# Substitutions in a nanobody against a stress-response A/B barrel protein

The starting design was a 122-residue nanobody (VHH), modelled against a largely helical surface of its target, a stress-response A/B barrel domain-containing protein. Nothing was measured at the bench: all structures and effects on binding were computed.

Target sequence: MIRHILLIKFKDSSPASEINKLKGLFESMPEKVEGVQSVEWGINDSPEGKNKDYTHSVLMTFKDEVGRQNYLPHVEHDALKEVFRPLLEDIVVFDYTF

Starting design: QVQLQESGGGLVQPGGSLRLSCAASGFTSENDPDSWVRQAPGEGREWVSAIKFRDGSTYYADSVKGRFTIARDNVKNTLYLLMDSLKSDDTAVYYCARYVYSPSTIDGDMIWGQGTQVTVSS

Folding the sequences together gives this model.
Amino acid sequence: MIRHILLIKFKDSSPASEINKLKGLFESMPEKVEGVQSVEWGINDSPEGKNKDYTHSVLMTFKDEVGRQNYLPHVEHDALKEVFRPLLEDIVVFDYTF
Amino acid sequence: QVQLQESGGGLVQPGGSLRLSCAASGFTSENDPDSWVRQAPGEGREWVSAIKFRDGSTYYADSVKGRFTIARDNVKNTLYLLMDSLKSDDTAVYYCARYVYSPSTIDGDMIWGQGTQVTVSS
């Protein structure tokens, strides 16, 4: 299995309605893209204040490398990126196999 | 700027073979996967195969596994897809695609060639 982790900093100007739209697109990926096993959307609630202004997270799990390779060029991934990019100030992406 | 051009498509009978080529020019990222993707008339895009640039690992969709072979010539910067035992449902436009890293967003883009038609007909 492959864990795909996003830590997201949104632009101050990003509308909440567009952030909610993005959440729905991420959460729909297991149904739309073969090999995407699960998606979890999270909002930072750590009391330690060490999130460095990254306020949101996405935890996506791929079944295997075939699943990840299928996701990368997928039309649903393209559609998600069209919504994501205008909202994005910065992102950390961290993947690992387990 | 990376540019991609596919070639080698054509008309073939079921059970036949073809070799597709994709010439790439421009900057090459060490972590970019190189991929083949196909689109049949009236269908969505279907990922076919990928090869990782750095370690040469290969991956195939279940629909083509055991019949197709992806390879890369790093000297010529050329991606190949060897297609054997072709079936009518392999008929599609075949695109090569490359993930190009974007430093301004740390988010990469897939870039696409113009495609080459493969037709498998009885």

Numbering runs sequentially along each chain and follows no antibody scheme.

The nanobody's framework supplied much of the initial interface. Its V37, W47 and W112 gathered around target P73, joined by M110 from CDR3. W47 also lay against target V66, Q69 and N70, and framework R45 formed a salt bridge with target D78.

In CDR2, A50 rested on target Q69, Y59 covered target E65 and V66, and K52 sat near the like charge of target R68. In CDR3, D107 paired with target R85, while D109 and the backbone of G108 engaged target K81 and R85. This design was the first baseline, the running best from which each variant was made and against which it was judged.

## P33N

Binder P33, in CDR1, only grazed target Q69 and L72. The P33N variant was predicted to bind more strongly than the starting design and became the baseline.

N33 formed a hydrogen bond to target Q69. Elsewhere, binder K52 settled against target E65, and binder D109 lost its salt bridge to target K81. An amide can pair with glutamine in a way the proline ring cannot, which plausibly contributed here.

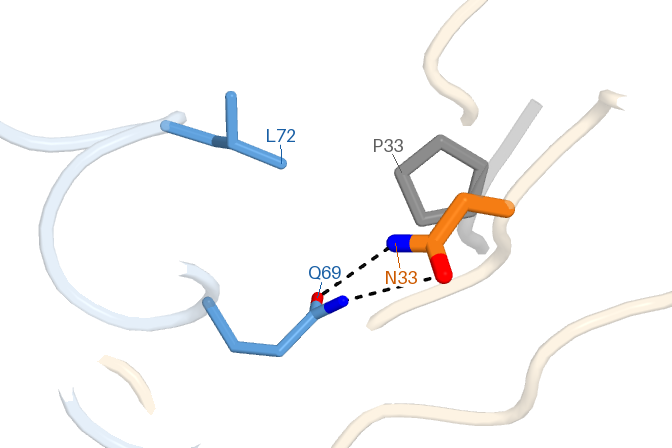
P33N beside target Q69 and L72, with the old side chain in gray, the new one in orange and target residues in blue. Only one of the repeated predictions is pictured each time, with dashes for its possible hydrogen bonds; some don't hold up in repeat predictions, and the text doesn't count them.

## A50S

The methyl group of binder A50, in CDR2, lay against target Q69. The prediction flagged A50S as a possible affinity gain, and it was carried forward with P33N.

S50 kept that packing and added a hydrogen bond to Q69. The likely advantage was a hydroxyl that could reach the target's amide while taking up little extra room.

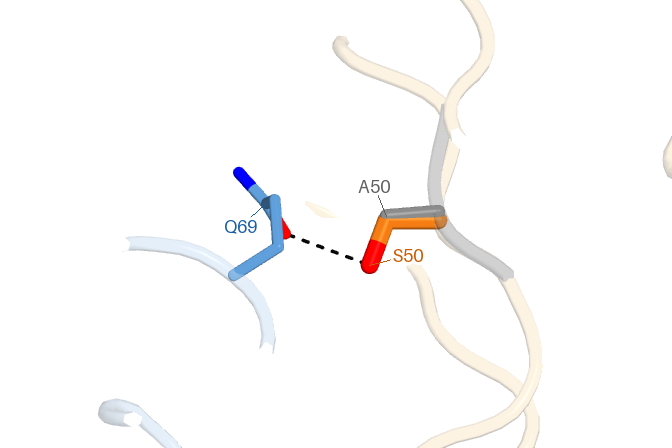
A50S shown with target Q69.

## S102Y

Binder S102, in CDR3, had no lasting contact with the target. Variant S102Y behaved in the model as a binder roughly equivalent to the baseline and was not kept.

The tyrosine found no steady partner either, although binder I106 picked up packing against target D90. Position 102 probably lay too far from the target for a ring to be useful.

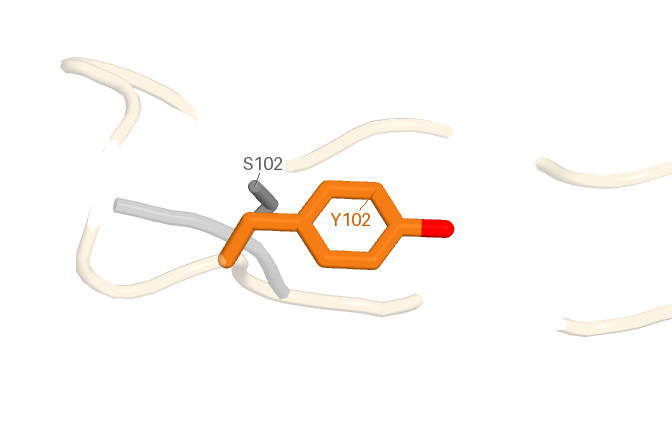
S102Y, with no target residue near enough to draw.

## Y99Q

In CDR3, binder Y99 leaned on target L72 and hydrogen-bonded to target K81. Y99Q seemed to leave predicted affinity about where it was, so tyrosine stayed.

Q99 still met L72 but lacked the bond to K81. Binder I106 left target I91 and gained packing and a backbone hydrogen bond with target K81. Binder D107 gained a hydrogen bond to target H4, while binder G108 lost its backbone bond to target R85. These gains and losses may have cancelled out.

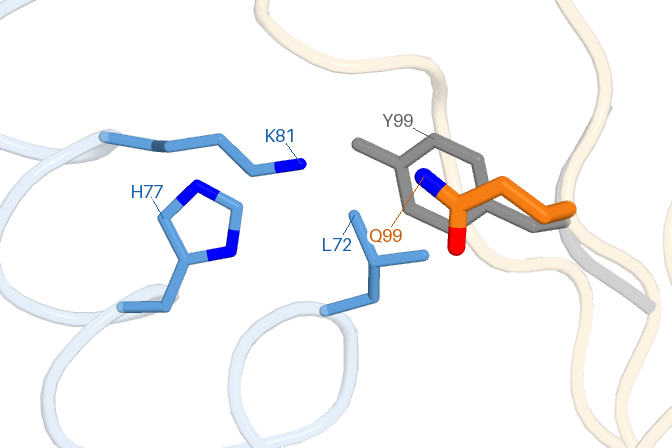
Y99Q shown with target L72, H77 and K81.

## N33Q

N33Q lengthened the CDR1 side chain that hydrogen-bonded to target Q69. Computed binding held about level, and the baseline retained N33.

Q33 preserved the hydrogen bond, suggesting that either amide could serve. Packing was lost between binder K52 and target E65, and between binder Y59 and target V66, with no evident net cost.

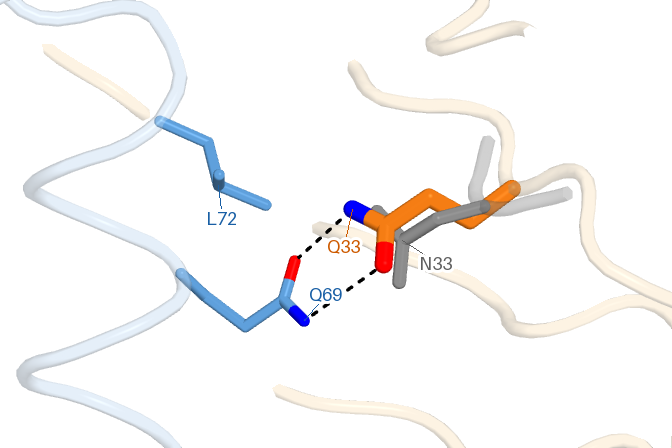
N33Q shown with target Q69 and L72.

## Y59N

The ring of binder Y59, in CDR2, lay across target E65, V66 and Q69. The Y59N variant was predicted to bind far more weakly than the baseline and was dropped.

N59 made only glancing contact with E65 and V66. A short amide presumably could not replace the broad surface that tyrosine laid on this helix.

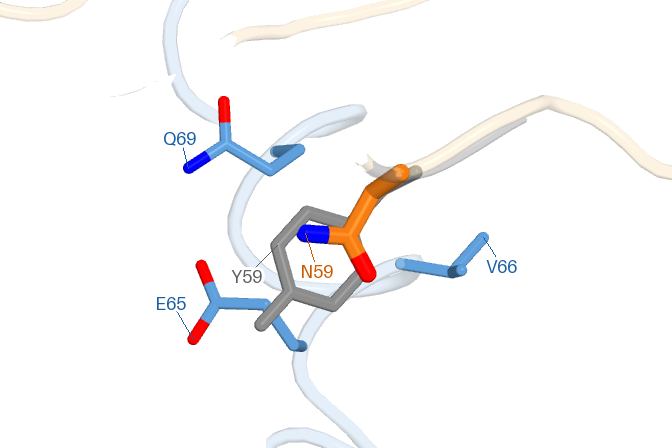
Y59N shown with target E65, V66 and Q69.

## N33P + S50A + K52L + T105D

This variant restored the original residues at binder positions 33 and 50, where N33 and S50 hydrogen-bonded to target Q69. It also replaced CDR2 K52, which packed and formed a salt bridge with target E65 near target R68, and CDR3 T105, which brushed target R85. The combination was flagged for a large predicted affinity loss and was discarded.

P33 and A50 packed against Q69 without hydrogen bonds, and P33 also met target L72. L52 scarcely reached E65 and Q69, and D105 had no stable contact. Binder Y99 and I106 lost their packing on target L72 and I91, respectively, though binder D109 regained its salt bridge to target K81. Undoing the earlier gains probably contributed, but no single substitution could be blamed.

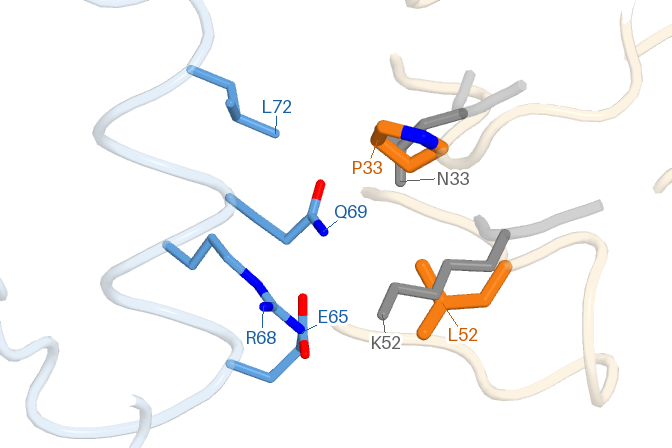
K52L and N33P shown with target E65, R68, Q69 and L72.

## S50Y

Binder S50 both packed against target Q69 and hydrogen-bonded to it. Variant S50Y behaved computationally as a severely compromised binder, so serine remained.

The variant could not be placed reliably on the target, leaving its contacts unknown. One reasonable inference was that the ring needed more room than the space beside Q69 offered.

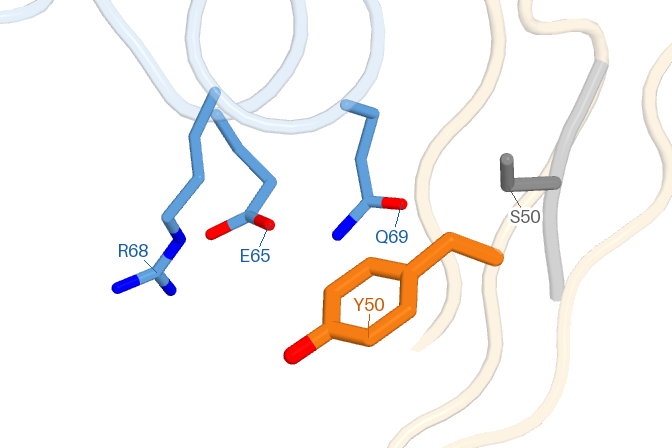
S50Y shown with target E65, R68 and Q69.

## S29D + K52L + F53L + P103A

Binder S29 in CDR1, F53 in CDR2 and P103 in CDR3 made no persistent target contacts. Binder K52 packed and paired with target E65 but also lay close to the positive target R68. Together, the substitutions appeared to leave predicted affinity higher, and all four entered the baseline.

D29, L53 and A103 remained without steady partners. L52 only skimmed target E65 and Q69, and binder N33 lost its hydrogen bond to Q69, so new contacts did not explain the gain. Relief of repulsion from R68 was one possibility. However, K52L was never tested alone and had also been part of the much poorer combination with N33P + S50A + T105D.

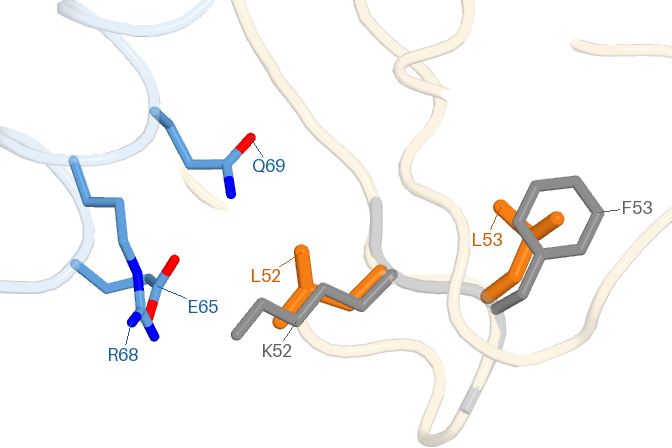
K52L and F53L shown with target E65, R68 and Q69.

## N33F + S50F + I106K + G108W

Binder N33 now lightly touched target Q69 and L72, while binder S50 kept its bond to Q69. In CDR3, I106 nestled against target L88 and I91, and the G108 backbone bonded to target K81 and R85. With all four replaced, computed binding worsened sharply, and none was retained.

No trustworthy arrangement of the complex emerged. The aromatic rings may have crowded the interface, and lysine would have brought charge to a hydrophobic patch, but these effects could not be separated.

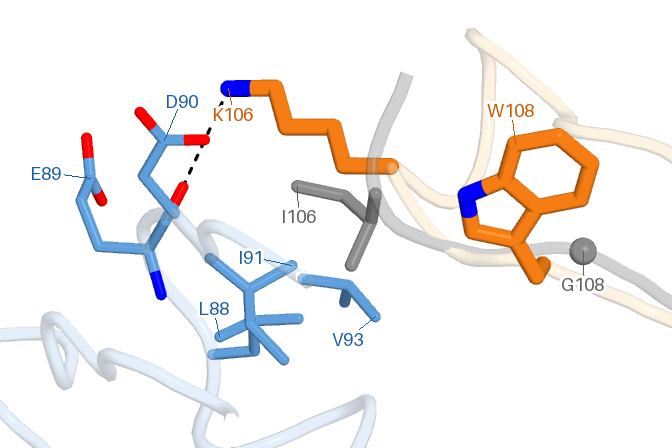
G108W and I106K shown with target L88, E89, D90, I91 and V93.

## D29S + N33T + S50A + T105D

Binder D29 and T105 had no steady target partners in this baseline. Binder N33 grazed target Q69 and L72, and binder S50 hydrogen-bonded to Q69. The variant was predicted to show weaker binding and was set aside.

S29 stayed out of contact, T33 hardly reached Q69, and A50 kept only the packing. D105 brushed the hydrophobic target L88 and I91, and binder D107 lost its salt bridge to target R85. A cost from removing the serine hydroxyl would agree with the earlier A50S result, although the other substitutions may have shared in the loss.

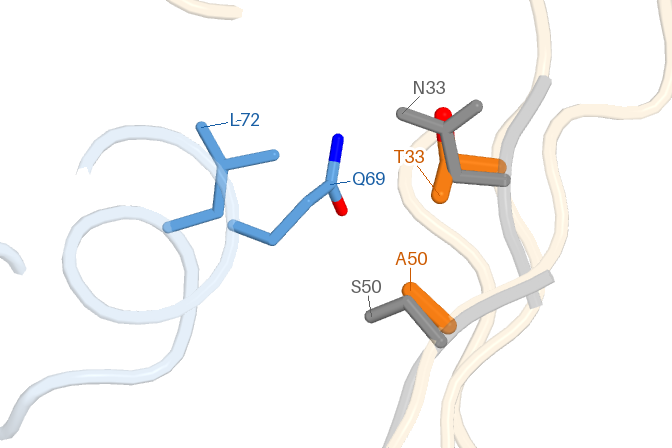
S50A and N33T shown with target Q69 and L72.

## S50W

S50W put an indole in place of the CDR2 hydroxyl that bonded to target Q69. The calculation flagged a possible large loss of affinity, and the baseline stood.

The model gave no dependable binding geometry. As with tyrosine, excess bulk was the likely cause.

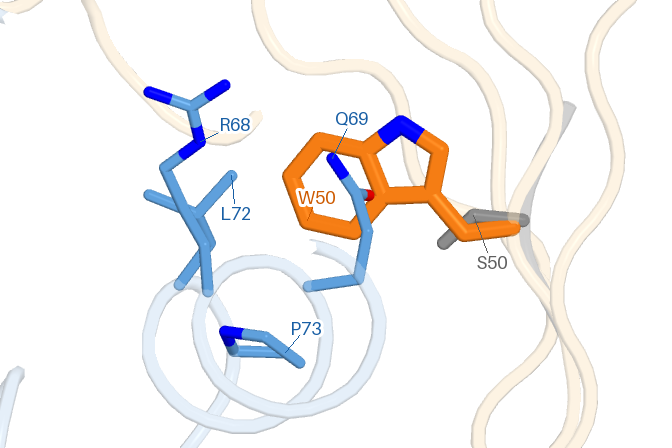
S50W laid onto the earlier design's pose, with target R68, Q69, L72 and P73.

## S50Q

S50Q exchanged the same serine, still bonded to target Q69, for a longer, flexible polar residue. The variant behaved in the model as a much poorer binder and was not adopted.

Its placement on the target was again uncertain. Since glutamine can also form hydrogen bonds, polarity alone seemed insufficient, and small size appeared to matter at position 50.

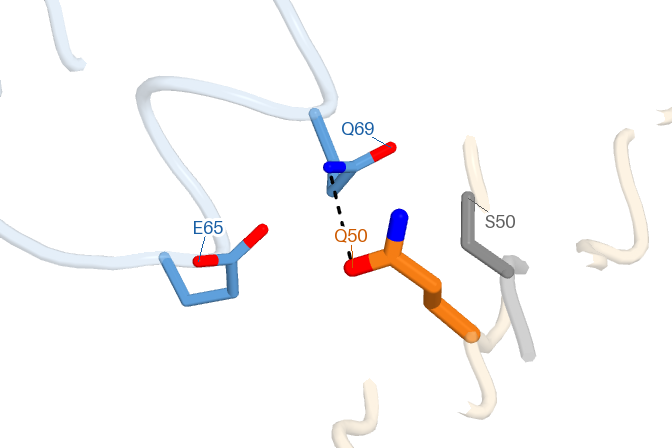
S50Q shown with target E65 and Q69.

## D109E

Binder D109, in CDR3, formed salt bridges with target K81 and R85. D109E seemed to leave modelled affinity essentially unchanged, and aspartate was kept.

E109 made only marginal contact with those residues. The salt bridges may have contributed little, or a nearby negative charge may have been enough without close pairing.

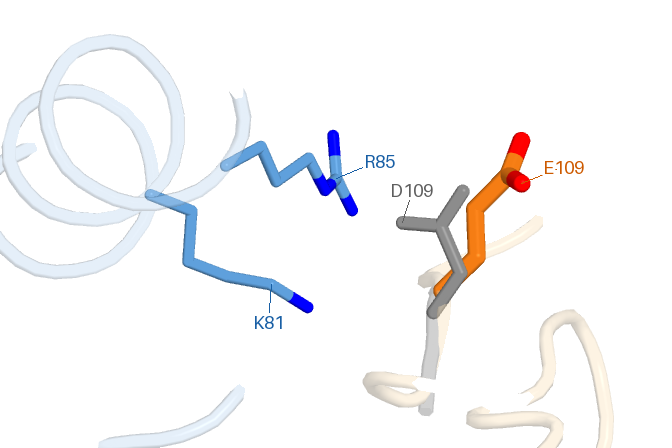
D109E shown with target K81 and R85.

## N33R

Binder N33 sat just within reach of target Q69 and L72. With N33R, predicted binding worsened greatly, so asparagine stayed.

R33 formed a salt bridge with target E65 but also approached target R68. Repulsion, or the difficulty of fitting a long side chain, may have outweighed the new pairing. Binder K52 had faced the same mixed charges before it was replaced.

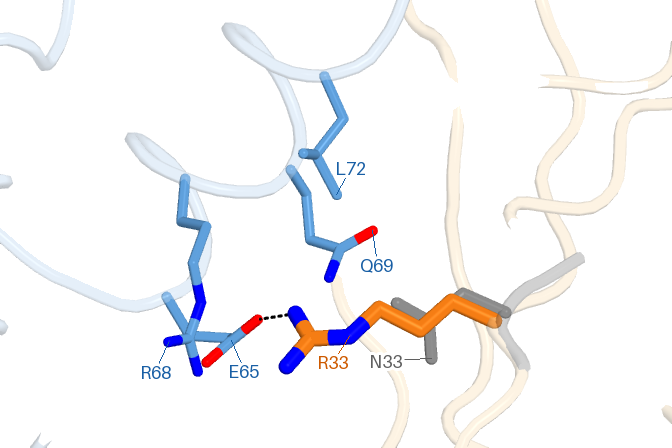
N33R shown with target E65, R68, Q69 and L72.

## G108S

Binder G108, in CDR3, hydrogen-bonded through its backbone to target K81 and R85. The G108S variant was predicted to bind more weakly than the baseline and was not carried forward.

S108 kept the backbone bond to R85 but lost the one to K81. Glycine probably allowed a loop shape or close approach that even a small side chain disturbed.

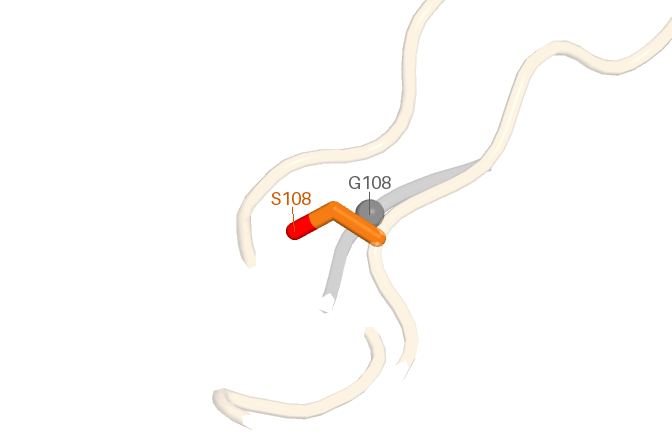
G108S, with no target residue close enough to be drawn.

## The final design

The best design carried S29D + P33N + A50S + K52L + F53L + P103A. It was predicted to bind far better than the starting design, and its interface was modelled with confidence.

Final sequence: QVQLQESGGGLVQPGGSLRLSCAASGFTDENDNDSWVRQAPGEGREWVSSILLRDGSTYYADSVKGRFTIARDNVKNTLYLLMDSLKSDDTAVYYCARYVYSASTIDGDMIWGQGTQVTVSS

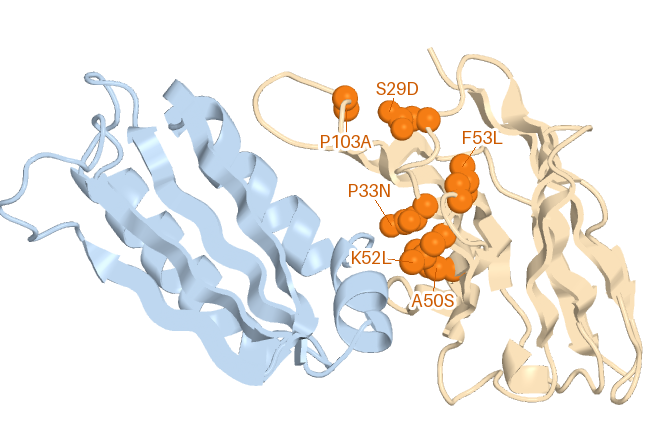
The whole final complex, with the target in pale blue, the binder in pale orange and side chains that differ from the start as orange spheres.

## What this target wants from a binder

The predictions favored a design with a hydrophobic cradle around target P73, built from binder V37, W47, M110 and W112, with binder R45 pairing with target D78 alongside. These positions were never varied, so their importance was inferred from contacts alone.

Around target Q69, the predictions favored a small hydrogen-bonding serine at binder position 50 and broad aromatic packing at 59. Asparagine and glutamine did about equally well at binder position 33, although the hydrogen bond from there did not persist in the final design. A neutral leucine at binder position 52 was favored only as part of a group of substitutions.

In CDR3, the favored arrangement placed hydrophobic I106 on target L88 and I91, and G108, flanked by acidic residues, against target K81 and R85. Glycine was preferred to serine at 108, whereas binder position 109 tolerated glutamate and 99 tolerated glutamine that still packed on target L72.

The predictions argued against long or bulky side chains at binder position 50, trading the ring at 59 for a short amide, and arginine at 33, where reaching target E65 also brought a positive charge close to target R68.